Student: How does a small protein grip a surface where greasy tryptophan rings lie beside charged side chains and exposed backbone? That is the problem at this site on acetone carboxylase from Agrococcus.

The target, possibly one domain of the enzyme, is: MLDGGSGEARCSASGCGATAAHALHWRNPRIHSADRVKTWAACDEHRETLAAWLRSRGFPVTATAFGETVERIA

The starting minibinder is: SPEISEEDQLDFLFDMFEEFIKEGGSINSLDSFFEEILKEDLFGSLSRRKLRRIFRKFKRKVRRYLRELGSSEESMKKAFSEALKDLKEEYLN

Tutor: It must cover the rings while leaving polar groups with partners or water. Each candidate edits the template, the best binder so far. All structures and outcomes here are computed, so a prediction rather than an assay decides each verdict.

Student: Give a verdict on Asp8Ala: is predicted binding tighter, looser or the same?

Tutor: Much looser. Asp8, in the binder's first helix, rests against target Trp40. With alanine, no reliable complex emerges, so the cause is unclear. The template stays.

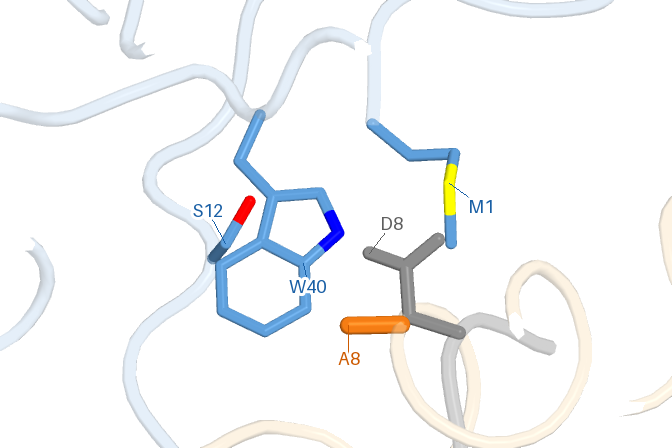
Asp8Ala near target Met1, Ser12 and Trp40, with the old side chain gray, the new one orange and target residues blue. The close-ups each come from a single predicted structure, whose polar contacts are dashed; the text follows the consensus of the predictions, so the two can differ.

Student: Would you label Asn93Asp a gain, a loss or neutral?

Tutor: Neutral in the prediction, so it is not kept. Neither residue at the binder's tail makes lasting contact with the target.

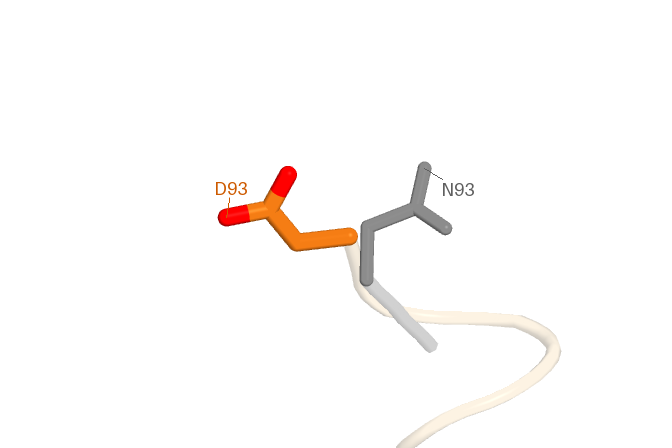
Asn93Asp, with no target residue near enough to draw.

Student: Is Asp8Lys predicted to bind worse than the template?

Tutor: Yes, far worse. Lysine still meets target Trp40 and also touches Ser12, but binder Pro2 slips from target Leu50 and Trp53 toward Thr49. The longer, oppositely charged side chain may unsettle the binder's opening loop.

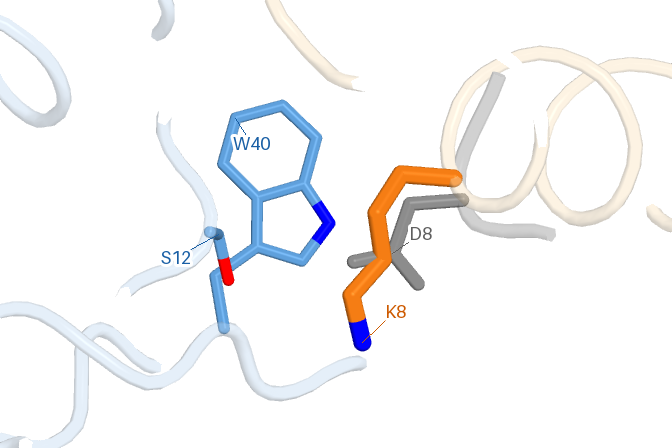
Asp8Lys beside target Ser12 and Trp40.

Student: What is the verdict on Ser5Pro + Met16Phe + Glu19Pro + Glu23Ala?

Tutor: Much looser, by prediction, with no trustworthy placement. In the template, Ser5 makes a backbone hydrogen bond with target Ser12, Glu19 and Glu23 form salt bridges with target Arg30, and Met16 has no stable contact. Proline lacks a backbone NH and disrupts helices, and both bridging acids are gone, but no single edit can be blamed.

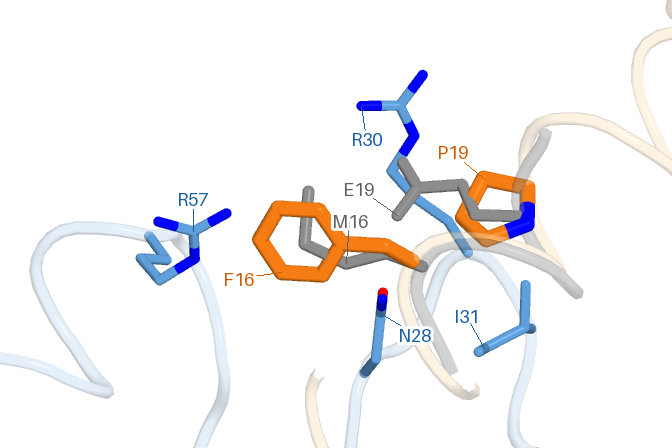
Glu19Pro and Met16Phe overlaid on the template's pose, near target Asn28, Arg30, Ile31 and Arg57.

Student: Is Phe12Ser a gain, a loss or neutral?

Tutor: A large predicted loss. Phe12, on the first helix, nestles among target Trp26, Trp53, Arg57 and Phe59. Serine only grazes Trp26, and the binder shifts. A small polar group probably leaves this aromatic pocket unfilled.

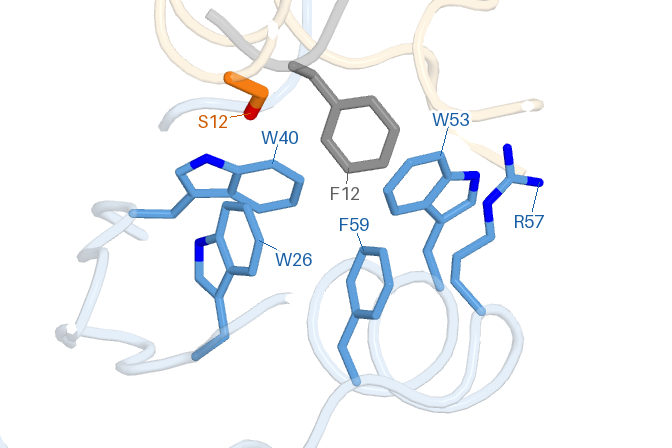
Phe12Ser among target Trp26, Trp40, Trp53, Arg57 and Phe59.

Student: Does Phe12Ala + Lys22Arg fare worse than the template?

Tutor: Yes, predicted binding is far worse, and the binder finds no convincing position. Alanine removes the ring from that pocket, while arginine replaces a lysine that hydrogen-bonds to the backbone of target Arg30. An emptied pocket would fit the serine result, though these edits are not separated.

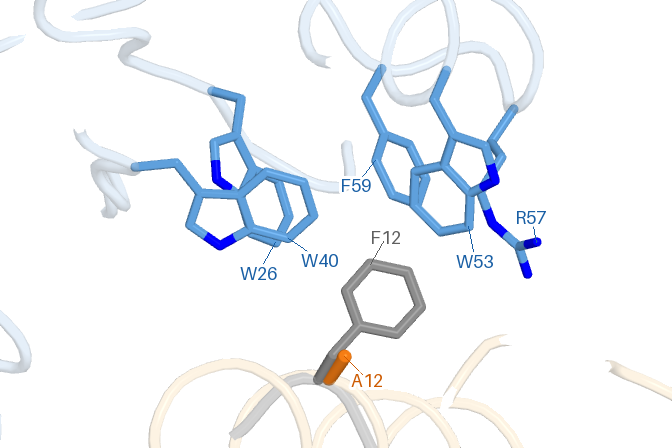
Phe12Ala overlaid on the template's pose, among target Trp26, Trp40, Trp53, Arg57 and Phe59.

Student: Tighter, looser or the same for Glu3Asn + Lys22Glu + Glu40Phe + Leu92Ala?

Tutor: Much looser in the model, with no dependable complex to inspect. In the template, binder Glu3 pairs its backbone with target Ser14, binder Glu40 bridges to target Arg57, and Leu92 has no lasting contact. Removing that bridge or reversing the charge at binder position 22 could each contribute.

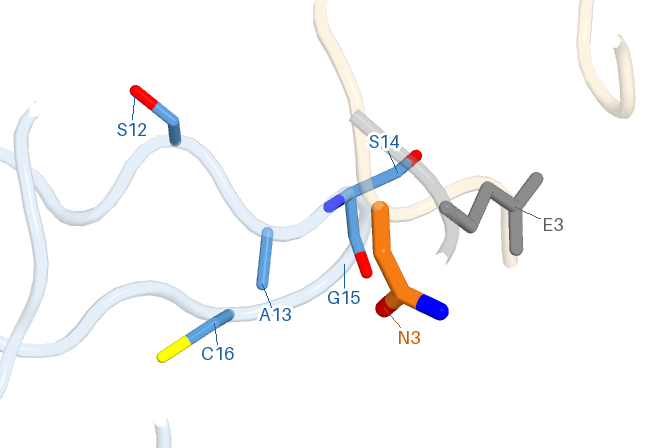
Glu3Asn overlaid on the template's pose, near target Ser12, Ala13, Ser14, Gly15 and Cys16.

Student: How would you label Ser81Asp?

Tutor: A predicted gain, and this candidate becomes the template. Position 81, in the binder's fourth helix, has no steady hold on the target before or after, so contacts do not explain it.

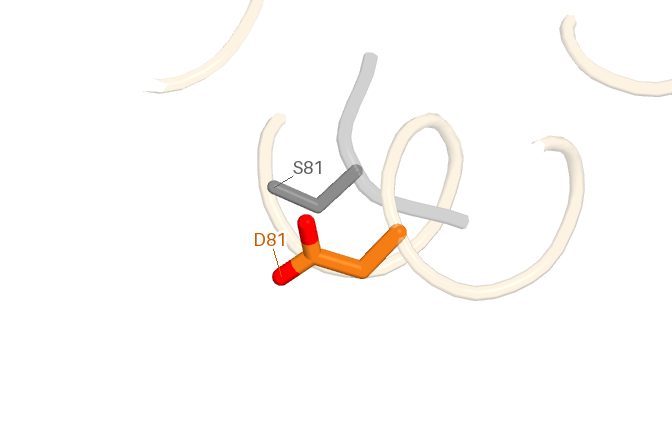
Ser81Asp, with no target residue within drawing range.

Student: Is Lys22Gln + Leu42Ile worse than this template?

Tutor: Yes, far worse in the prediction. Gln22 touches target Ile31 but lacks lysine's hydrogen bond to the Arg30 backbone. In a binder loop, Ile42 keeps leucine's contact with target Trp53 and adds Trp40. The lost bond or the altered branching might be responsible; either way, added contact does not guarantee improvement.

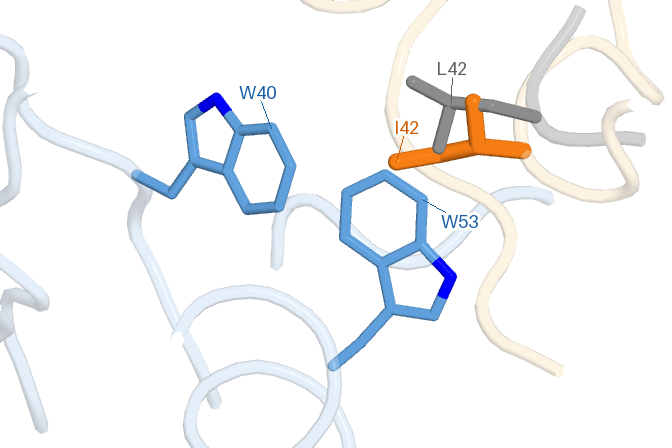
Leu42Ile beside target Trp40 and Trp53.

Student: Your verdict on Pro2Phe + Glu3Gln + Asp8Ala + Phe12Ile?

Tutor: Tighter, as modelled, and all four edits enter the template. Phe2 covers target Leu50 and Trp53, as proline does, and extends to Ala13 and Thr49. Gln3 preserves the backbone bond to target Ser14. Ala8 gives up aspartate's hydrogen bond to target Ser12 but stays against Trp40. Ile12 trades target Arg57 and Phe59 for Trp40, keeping Trp26 and Trp53.

Broader nonpolar coverage plausibly helps, though no edit earns the credit individually. Asp8Ala alone is a large predicted loss, so its effect seems to depend on the surrounding sequence.

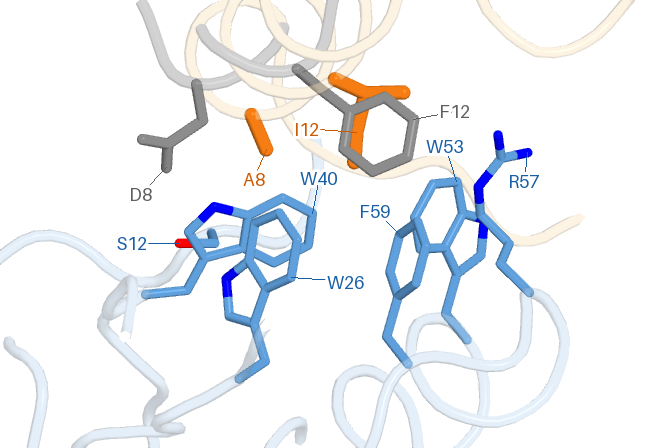
Phe12Ile and Asp8Ala near target Ser12, Trp26, Trp40, Trp53, Arg57 and Phe59.

Student: Gain, loss or neutral for Ile4Leu + Lys88Arg?

Tutor: A predicted gain, and both are carried forward. Leu4, in the opening loop, lies against target Trp40 and Trp53, just as isoleucine does. Arg88, in the fourth helix, comes near target Lys38, a like charge that should repel it. Leucine may fit the rings better, but the contacts leave the gain unexplained.

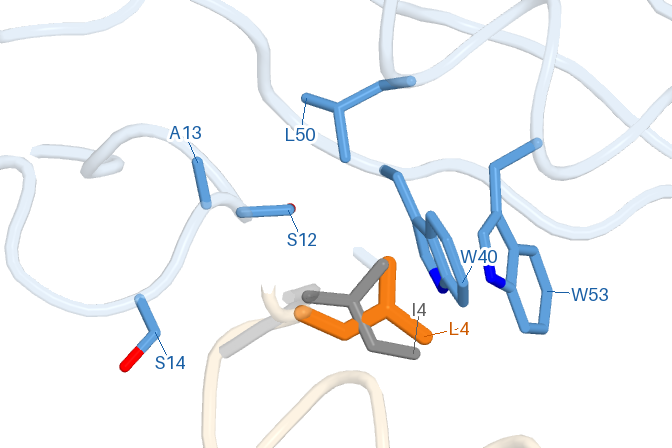
Ile4Leu near target Ser12, Ala13, Ser14, Trp40, Leu50 and Trp53.

Student: Is Glu7Asn + Glu82Lys worse than the template?

Tutor: No, it is predicted to be equivalent, and the template stands. Asn7 removes a negative charge near target Asp3, while binder position 82 stays clear of the target. That repulsion may be weak, perhaps screened by water.

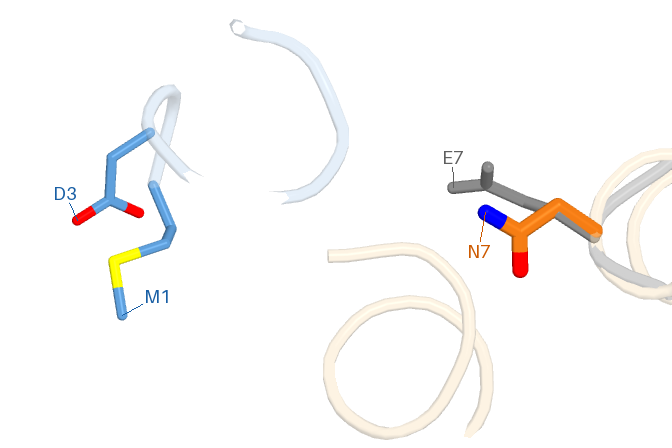
Glu7Asn near target Met1 and Asp3.

Student: Does Ile12Leu come out tighter, looser or the same?

Tutor: Looser in the prediction, so isoleucine stays. Leucine keeps target Trp40 and Trp53 but loses Trp26, and binder Asp15 and Glu19 lose their hydrogen bonds to target Asn28. The two side chains are isomers, which suggests that shape matters here as well as greasiness.

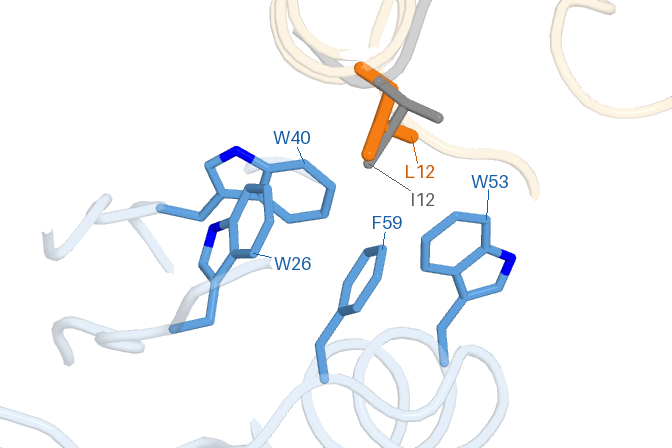
Ile12Leu among target Trp26, Trp40, Trp53 and Phe59.

Student: Which label fits Ser45Leu?

Tutor: Neutral, as computed, and it is not adopted. Ser45, in a binder loop, hydrogen-bonds to target Ser14, which leucine merely brushes. That bond appears dispensable.

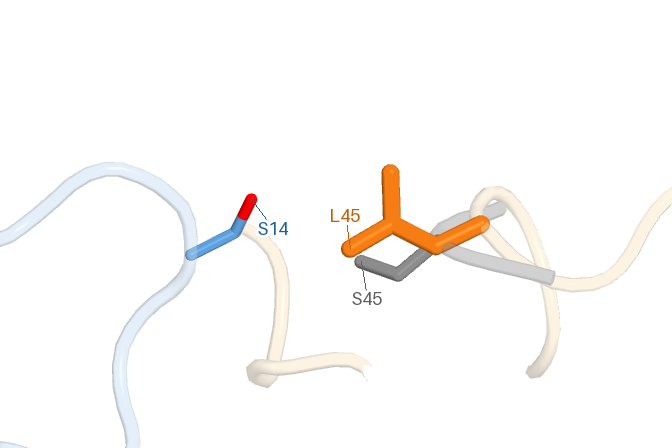
Ser45Leu beside target Ser14.

Student: Is Ile12Met + Glu18Asp predicted to be worse than the template?

Tutor: Yes, far worse. Met12 retains the target's tryptophans and reaches Phe59, and the shorter Asp18 still touches target Ile31. However, binder Asp15 loses its bond to target Asn28, as it does with Leu12. Flexible methionine may seat the helix differently, or aspartate, a poorer helix former, may weaken it.

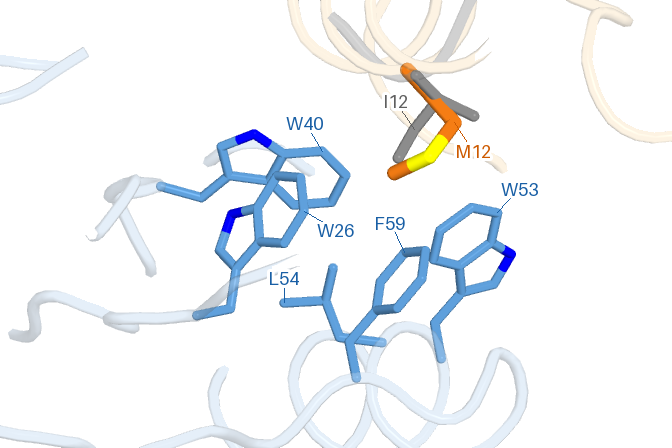
Ile12Met among target Trp26, Trp40, Trp53, Leu54 and Phe59.

Student: And the verdict on Lys77Met?

Tutor: The same predicted binding, so the template is unchanged. Neither side chain at this fourth-helix position engages the target. Binder Lys22 gains a hydrogen bond to the backbone of target Ile31, without evident benefit.

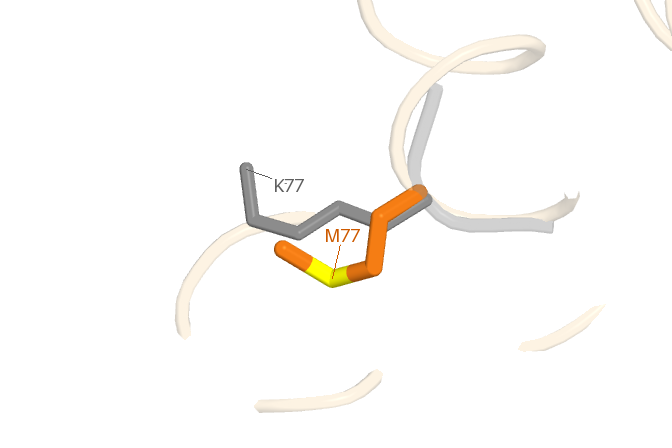
Lys77Met, with no target residue close enough to show.

Student: Which design is best overall?

Tutor: The one carrying Pro2Phe + Glu3Gln + Ile4Leu + Asp8Ala + Phe12Ile + Ser81Asp + Lys88Arg. Its interface is confidently modelled, and it is predicted to bind far better than the start.

Its sequence is: SFQLSEEAQLDILFDMFEEFIKEGGSINSLDSFFEEILKEDLFGSLSRRKLRRIFRKFKRKVRRYLRELGSSEESMKKAFDEALKDLREEYLN

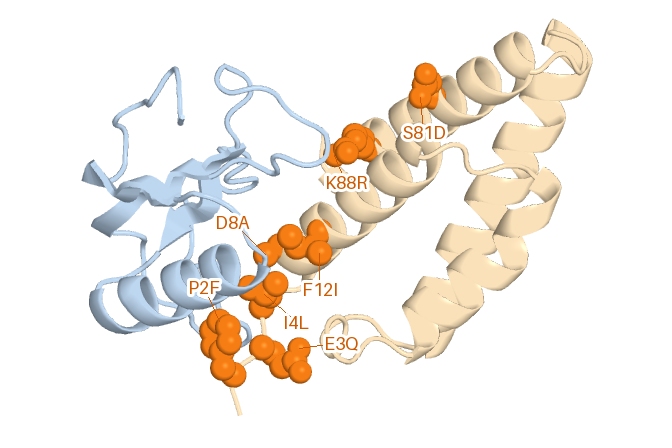
The whole final complex, with the target pale blue, the binder pale orange and side chains that differ from the start as orange spheres.

Student: What does this target want from a binder?

Tutor: The predictions favor a closely fitted nonpolar patch with polar borders. Binder Phe2, Leu4, Ala8 and Ile12 together cover the target's Trp26, Trp40, Leu50 and Trp53. Position 12 has the clearest requirement: a substantial hydrophobic side chain, with isoleucine preferred over leucine.

On one side, binder positions 3 and 5 pair their backbones with target Ser14 and Ser12. On the other, the best design keeps acids along its first helix: Asp11 and Asp15 for target Lys38, and Glu19 and Glu23 for target Arg30, with Asp15 and Glu19 also bonding to Asn28. These contacts are not tested individually.

The predictions argue against small residues at binder position 12, and against lysine at 8 or alanine there without accompanying edits. Be wary, too, of prolines at 5 and 19, methionine at 12 and replacements for Lys22, though those losses all come from combined edits.